Fitting an antibody to the strands of a DUF5348 protein

How can an antibody grip a surface where oily and charged side chains lie side by side? The site on this DUF5348 domain-containing protein from Thermanaerothrix mixes tryptophans and aliphatic residues with acids and arginines, mostly along strands. A binder must cover the nonpolar parts without stranding a charge or a backbone hydrogen-bonding group.

The target sequence is: MGHRVEVILRTQGGRQLPWMVVHQGRVLPITEWGRAWVDWDGEHYLVRLEGQICELWHNTAETVWYLRDVAGSTHPA

The starting antibody Fv is: VH: EVQLQQSGPELVQPGASVKISCKTSGYTFTKRYIHWVKQSHGKSLEWIGGINPYYGYTSYKQSFKDKATLTVDKSSSTAYMELNSLTSEDSAVYYCATSNLGYWGQGTLVTVSA VL: DILLTQSPAILSVSPGERVSFSCRASQSVFEVLHWFQQRINGSPRLLIEYPSKLLSGIPSRFSGSGSGTDFTLTINSVESEDIADYYCQQDFYYPITFGSGTKLEIK

Numbering runs sequentially along each chain, following no antibody scheme. All structures and binding changes here are computed, not measured. Each variant is compared with the parent sequence, the best design up to that point.

Is affinity gained or lost with heavy-chain p.Lys31Arg and light-chain p.Tyr93Lys? Lys31 rests on target Trp40, while Tyr93 grazes target Glu32 and Trp33. Predicted affinity rises, and both mutations enter the parent sequence. Arg31 still meets Trp40, and Lys93 brushes target Trp33, Gly34 and Arg35. A flat guanidinium may suit the indole ring, but neither mutation is tested alone.

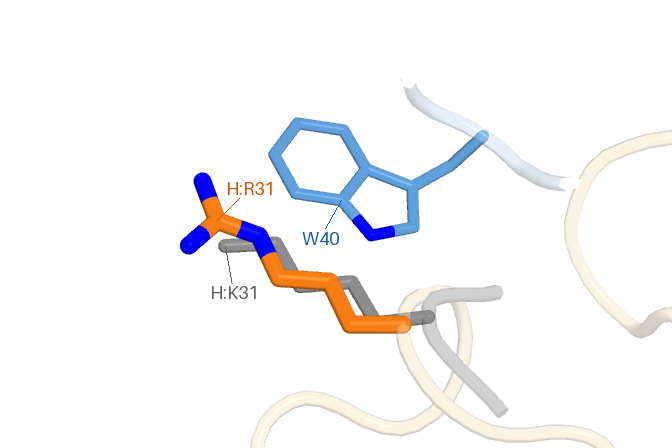
Heavy-chain p.Lys31Arg beside target Trp40, with the old side chain gray, the new one orange and target residues blue. Throughout, dashed lines are the polar contacts of just the one model drawn; a bond that most other predictions lack is treated as absent in the text.

Does light-chain p.Phe92Trp make a poorer binder? Phe92, in CDR-L3, touches target Trp33, Gly34 and Ile53 and pairs backbone to backbone with Arg35. No, it is predicted to bind better, and is carried forward. Trp92 keeps those contacts and adds target Glu32, Leu46 and Val47, so the larger ring probably covers this partly nonpolar patch more fully.

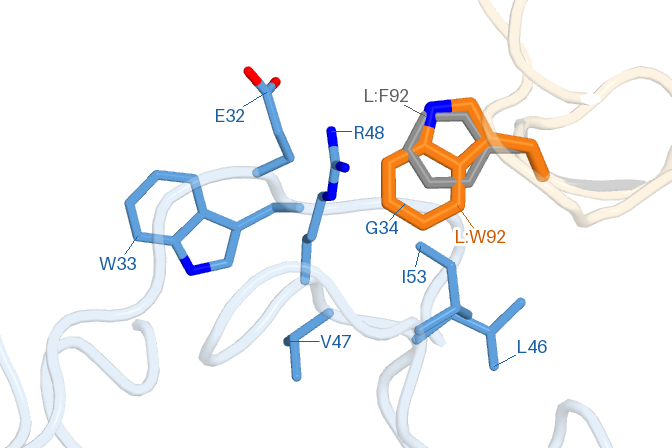
Light-chain p.Phe92Trp with target Glu32, Trp33, Gly34, Leu46, Val47, Arg48 and Ile53.

What do heavy-chain p.Arg31Ile and p.Asn100Ser, with light-chain p.Val32Thr and p.Lys53Phe, do to the interaction? On the target, Arg31 touches Trp40, Asn100 touches His75, Val32 meets Ile53, and Lys53 lies against Ala71 and Gly72. The modelled interaction loosens greatly, so the parent stays. Ser100 has no lasting contact, while the others keep their partners. The contacts do little to explain so large a drop.

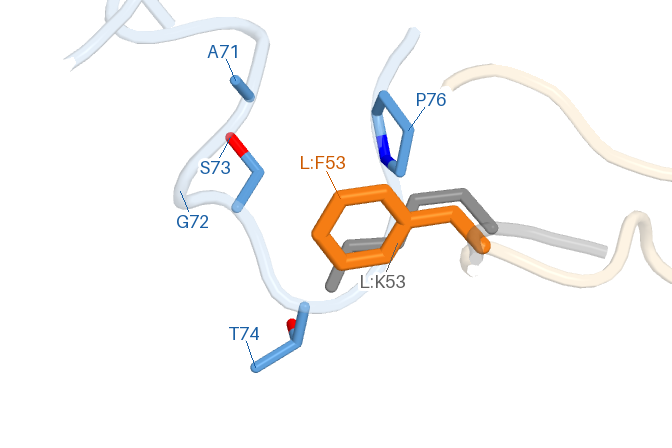
Light-chain p.Lys53Phe with target Ala71, Gly72, Ser73, Thr74 and Pro76.

Do heavy-chain p.Tyr33Asp and p.Tyr55Asn raise or lower affinity? Tyr33 lies against target Trp37 and Asp39 and hydrogen-bonds to the Val38 backbone; Tyr55 covers Val38 and Asp39. Predicted affinity falls sharply, and both are dropped. Asp33 sits near the like charge of Asp39, and Asn55 only skims Val38. Repulsion and lost packing may both contribute.

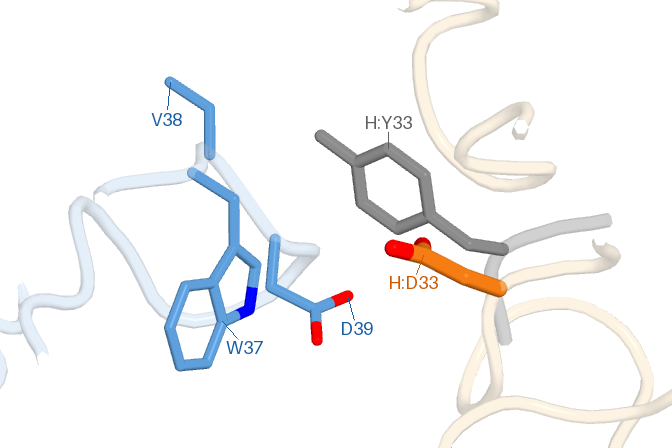
Heavy-chain p.Tyr33Asp with target Trp37, Val38 and Asp39.

Is binding poorer with heavy-chain p.Arg31Tyr and light-chain p.Phe30Leu? Arg31 leans on target Trp40, and Phe30 on target Glu32, Arg48 and Ile53. Yes, it is predicted to be much poorer, and the parent stands. Both replacements touch the same residues as before, leaving the loss unexplained.

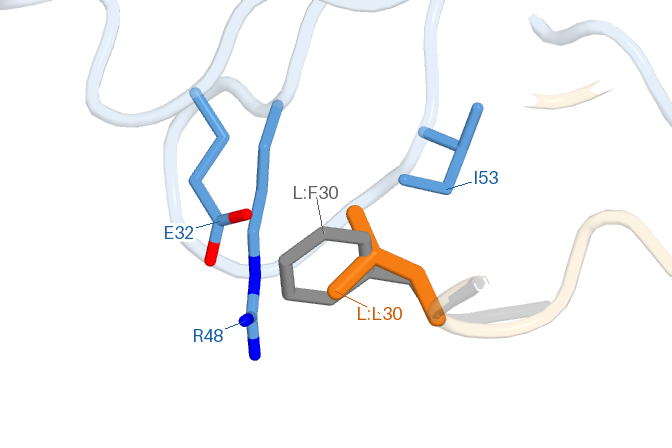
Light-chain p.Phe30Leu with target Glu32, Arg48 and Ile53.

How does heavy-chain p.Asn52Ser affect the interaction? Asn52, in CDR-H2, hydrogen-bonds to target Asp39 and the Val38 backbone. The computed interaction holds about level, and Asn52 stays. The shorter serine merely grazes both residues, suggesting that these bonds add little net benefit in this parent.

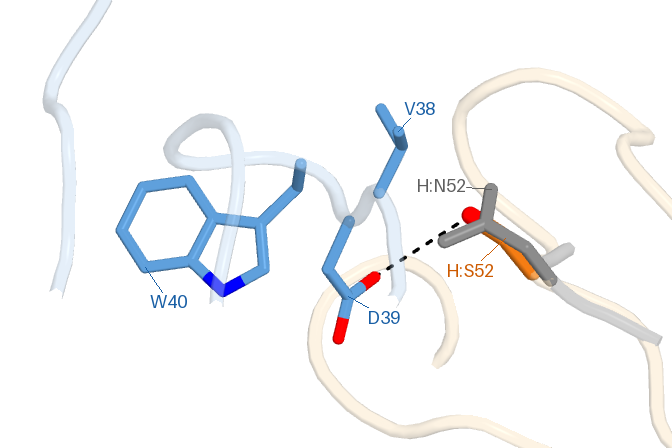
Heavy-chain p.Asn52Ser with target Val38, Asp39 and Trp40.

Does the variant with heavy-chain p.Tyr33Arg, p.Tyr54Arg, p.Tyr57Val and p.Gly102Glu gain or lose affinity? Tyr33 engages target Trp37 through Asp39, Tyr54 touches Trp40, Tyr57 touches Val38, and Gly102 has no stable contact. It gains predicted affinity and becomes the parent sequence. Arg33 and Val57 keep the old contacts, Glu102 makes no lasting one, and Arg54 adds a hydrogen bond to the Trp40 backbone. Heavy-chain Asn52 and Tyr55 now bond to the backbones of target Asp39 and Trp40, respectively. These bonds and positive charge near Asp39 may help, though no mutation can take sole credit.

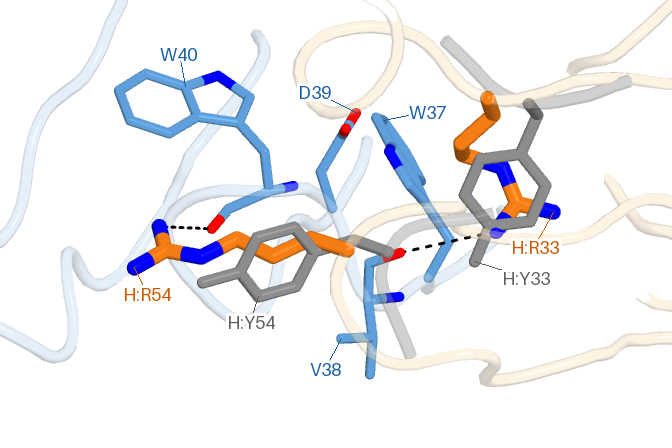
Heavy-chain p.Tyr33Arg and p.Tyr54Arg with target Trp37, Val38, Asp39 and Trp40.

Do heavy-chain p.Arg33Tyr and p.Val57Ala give a poorer binder? Arg33 lies along target Trp37 and Asp39 and bonds to the backbone of Val38, which Val57 also touches. Yes, a far poorer one by prediction, so neither is kept. The restored tyrosine only brushes Val38 and Asp39, Ala57 falls out of contact, and heavy-chain Asn52 lets go of Asp39. Tyrosine fitted here earlier, so its fit seems to depend on its neighbours.

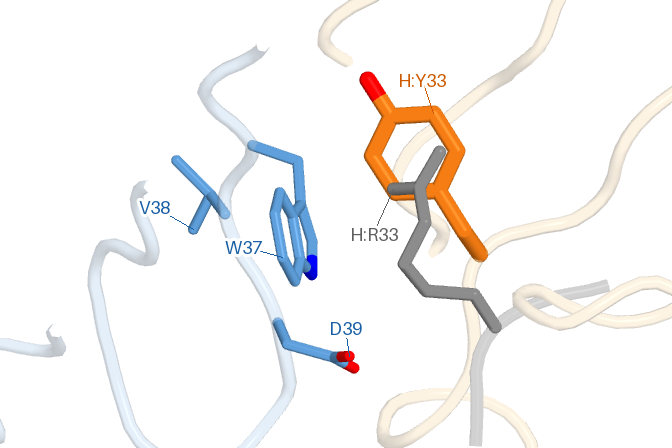
Heavy-chain p.Arg33Tyr with target Trp37, Val38 and Asp39.

What does heavy-chain p.Tyr55Leu do to the interaction? Tyr55 rests against target Trp40 and bonds to its backbone. Nothing notable is predicted, and the parent is unchanged. Leu55 makes only glancing contact with target Val38 and Asp39, so the tyrosine's bond appears dispensable.

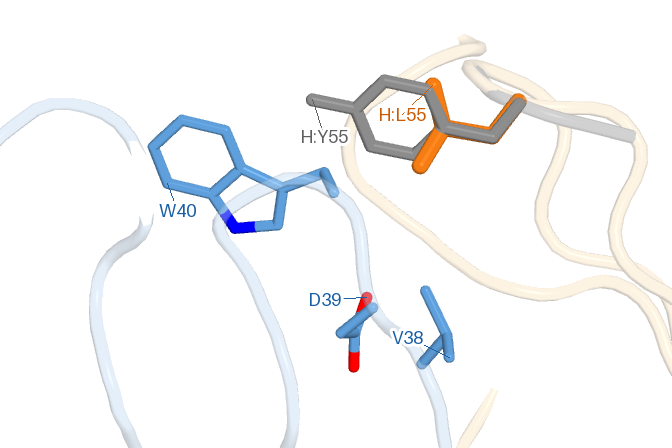
Heavy-chain p.Tyr55Leu with target Val38, Asp39 and Trp40.

Does affinity rise or fall with heavy-chain p.Arg31Ser and p.Tyr55Lys plus light-chain p.Asp91Asn and p.Tyr94Met? Arg31 and Tyr55 contact target Trp40, Asp91 forms a salt bridge with target Arg35, and Tyr94 touches Arg35 and Trp37. Predicted affinity falls steeply, and the variant is set aside. Ser31 hardly reaches Trp40, Lys55 loses contact, and Met94 misses Trp37. Neutral Asn91 keeps a backbone hydrogen bond to Arg35 but cannot form the salt bridge. Any of these losses could matter.

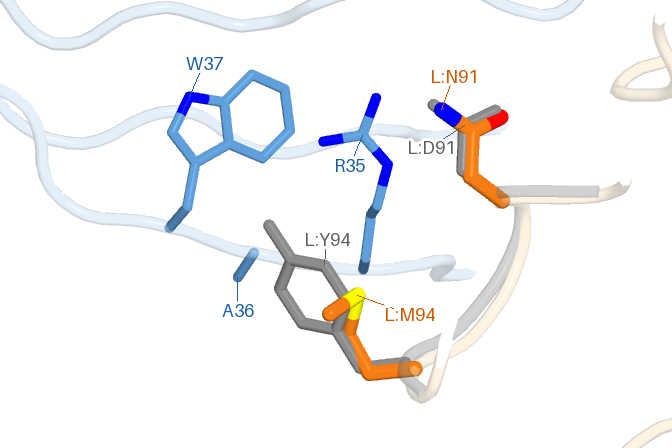
Light-chain p.Asp91Asn and p.Tyr94Met with target Arg35, Ala36 and Trp37.

Is the heavy-chain p.Arg54Gly variant a poorer binder? Arg54 lies against target Trp40 and hydrogen-bonds to its backbone. Yes, predicted binding is weaker, and Arg54 is retained. Glycine makes no lasting contact. With nothing else mutated, the arginine's hold on Trp40 is the likely missing piece, although glycine may also make the loop more flexible.

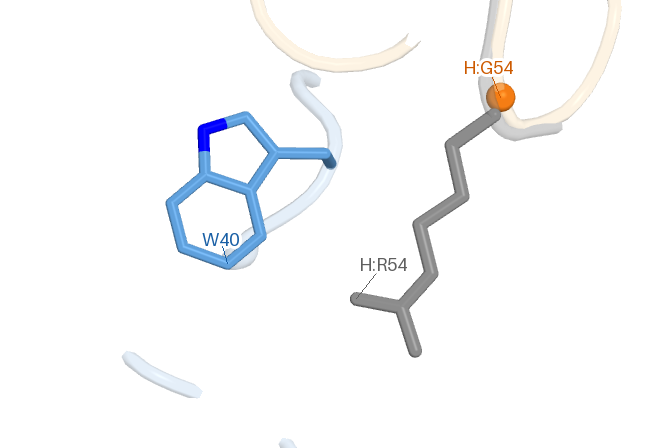
Heavy-chain p.Arg54Gly with target Trp40.

What becomes of the interaction with heavy-chain p.Arg54Tyr and light-chain p.Trp92Gln? Arg54 holds target Trp40, while Trp92 spans target Glu32 through Gly34, Leu46, Val47 and Ile53. It loosens greatly in the model, and both are discarded. Tyr54 touches Trp40 without the hydrogen bond, and Gln92 keeps only Gly34 and a bond to the Arg35 backbone. The antibody shifts position, and a new salt bridge from heavy-chain Arg33 to target Asp39 apparently cannot make up the difference.

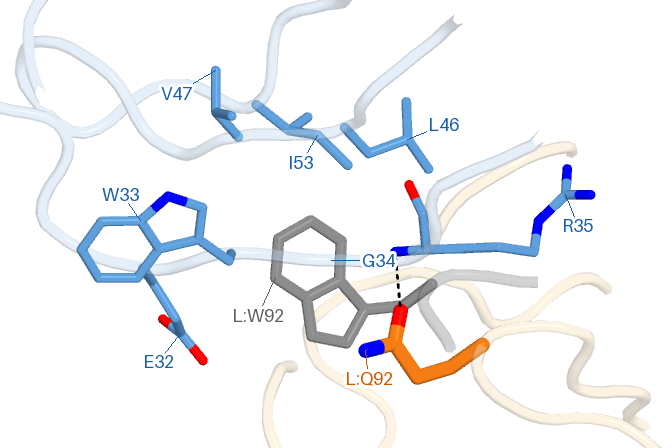
Light-chain p.Trp92Gln with target Glu32 through Arg35, Leu46, Val47 and Ile53.

Do heavy-chain p.Asn52Gly and light-chain p.Trp92Leu add or cost affinity? Asn52 bonds to the backbones of target Val38 and Asp39, and Trp92 covers the patch around target Leu46. They cost predicted affinity, so the parent remains. Gly52 loses contact, and Leu92 retains just Gly34 and the backbone pairing with Arg35. Leucine is nonpolar but probably too small, though the glycine may share the blame.

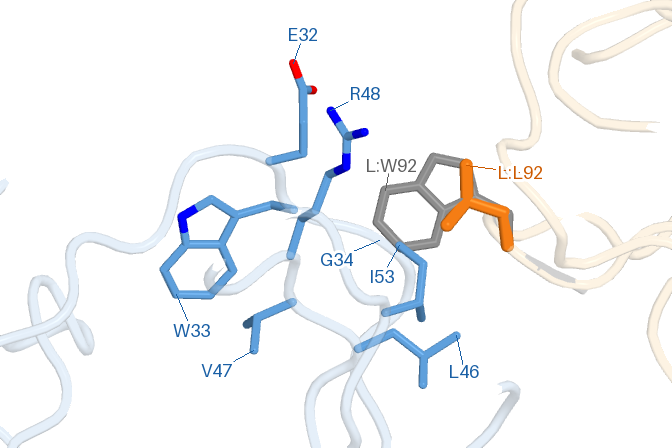
Light-chain p.Trp92Leu with target Glu32 through Gly34, Leu46 through Arg48, and Ile53.

Is binding poorer with heavy-chain p.Arg33Leu and light-chain p.Phe30Lys? Arg33 bonds to the target's Val38 backbone between Trp37 and Asp39; Phe30 meets target Glu32, Arg48 and Ile53. Yes, the prediction is poorer, and neither is adopted. Leu33 keeps the packing but cannot make that bond. Lys30 keeps its neighbours and gains a salt bridge to Glu32, which may be worth less than the lost bond and ring.

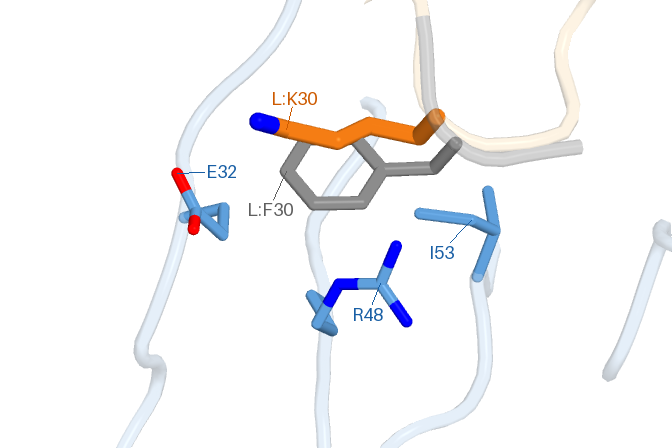
Light-chain p.Phe30Lys with target Glu32, Arg48 and Ile53.

What do heavy-chain p.Arg31Gln, p.Arg33Ser and p.Asn52Tyr, with light-chain p.Tyr94Arg, do to the interaction? Arg31 touches target Trp40, Arg33 and Asn52 hold the stretch from Trp37 to Asp39, and Tyr94 contacts Arg35 and Trp37. The predicted interaction loosens greatly, and the variant is not kept. Gln31 stays on Trp40, and Tyr52 spreads across Val38 through Trp40 with backbone hydrogen bonds. However, Ser33 scarcely reaches Val38, and Arg94 puts positive charge beside target Arg35, changes that plausibly outweigh the new contacts.

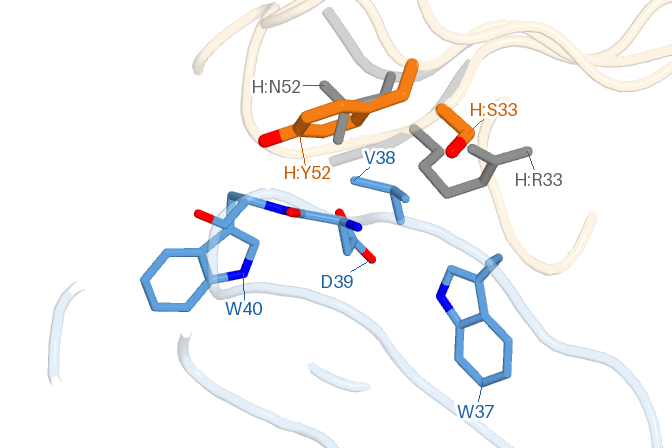
Heavy-chain p.Asn52Tyr and p.Arg33Ser with target Trp37, Val38, Asp39 and Trp40.

Which design comes out best? It carries heavy-chain p.Lys31Arg, p.Tyr33Arg, p.Tyr54Arg, p.Tyr57Val and p.Gly102Glu, with light-chain p.Phe92Trp and p.Tyr93Lys. It is predicted to bind far better than the starting antibody, with a confidently modelled interface.

Its sequence is: VH: EVQLQQSGPELVQPGASVKISCKTSGYTFTRRRIHWVKQSHGKSLEWIGGINPRYGVTSYKQSFKDKATLTVDKSSSTAYMELNSLTSEDSAVYYCATSNLEYWGQGTLVTVSA VL: DILLTQSPAILSVSPGERVSFSCRASQSVFEVLHWFQQRINGSPRLLIEYPSKLLSGIPSRFSGSGSGTDFTLTINSVESEDIADYYCQQDWKYPITFGSGTKLEIK

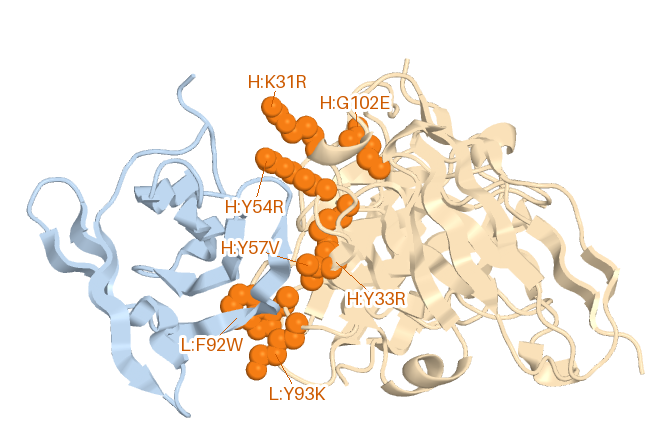
The whole final complex, with the target pale blue, the binder pale orange and side chains that differ from the start as orange spheres.

What does this target want from a binder? The predictions most clearly favor tryptophan at light-chain 92, covering the patch around target Leu46, Val47 and Ile53, and arginine at heavy-chain 54, reaching the ring and backbone of target Trp40. Heavy-chain 52 and 55 tolerate serine and leucine, respectively.

With less certainty, because these positions only change in groups, the predictions favor heavy-chain Arg31 against target Trp40, Arg33 bonding to the Val38 backbone, and Val57 against Val38. On the light chain they favor an acid at 91 for target Arg35, with aromatic rings at 30 and 94. They disfavor an acid beside target Asp39, a base beside target Arg35, and small side chains where a long one or a broad ring spans the strands.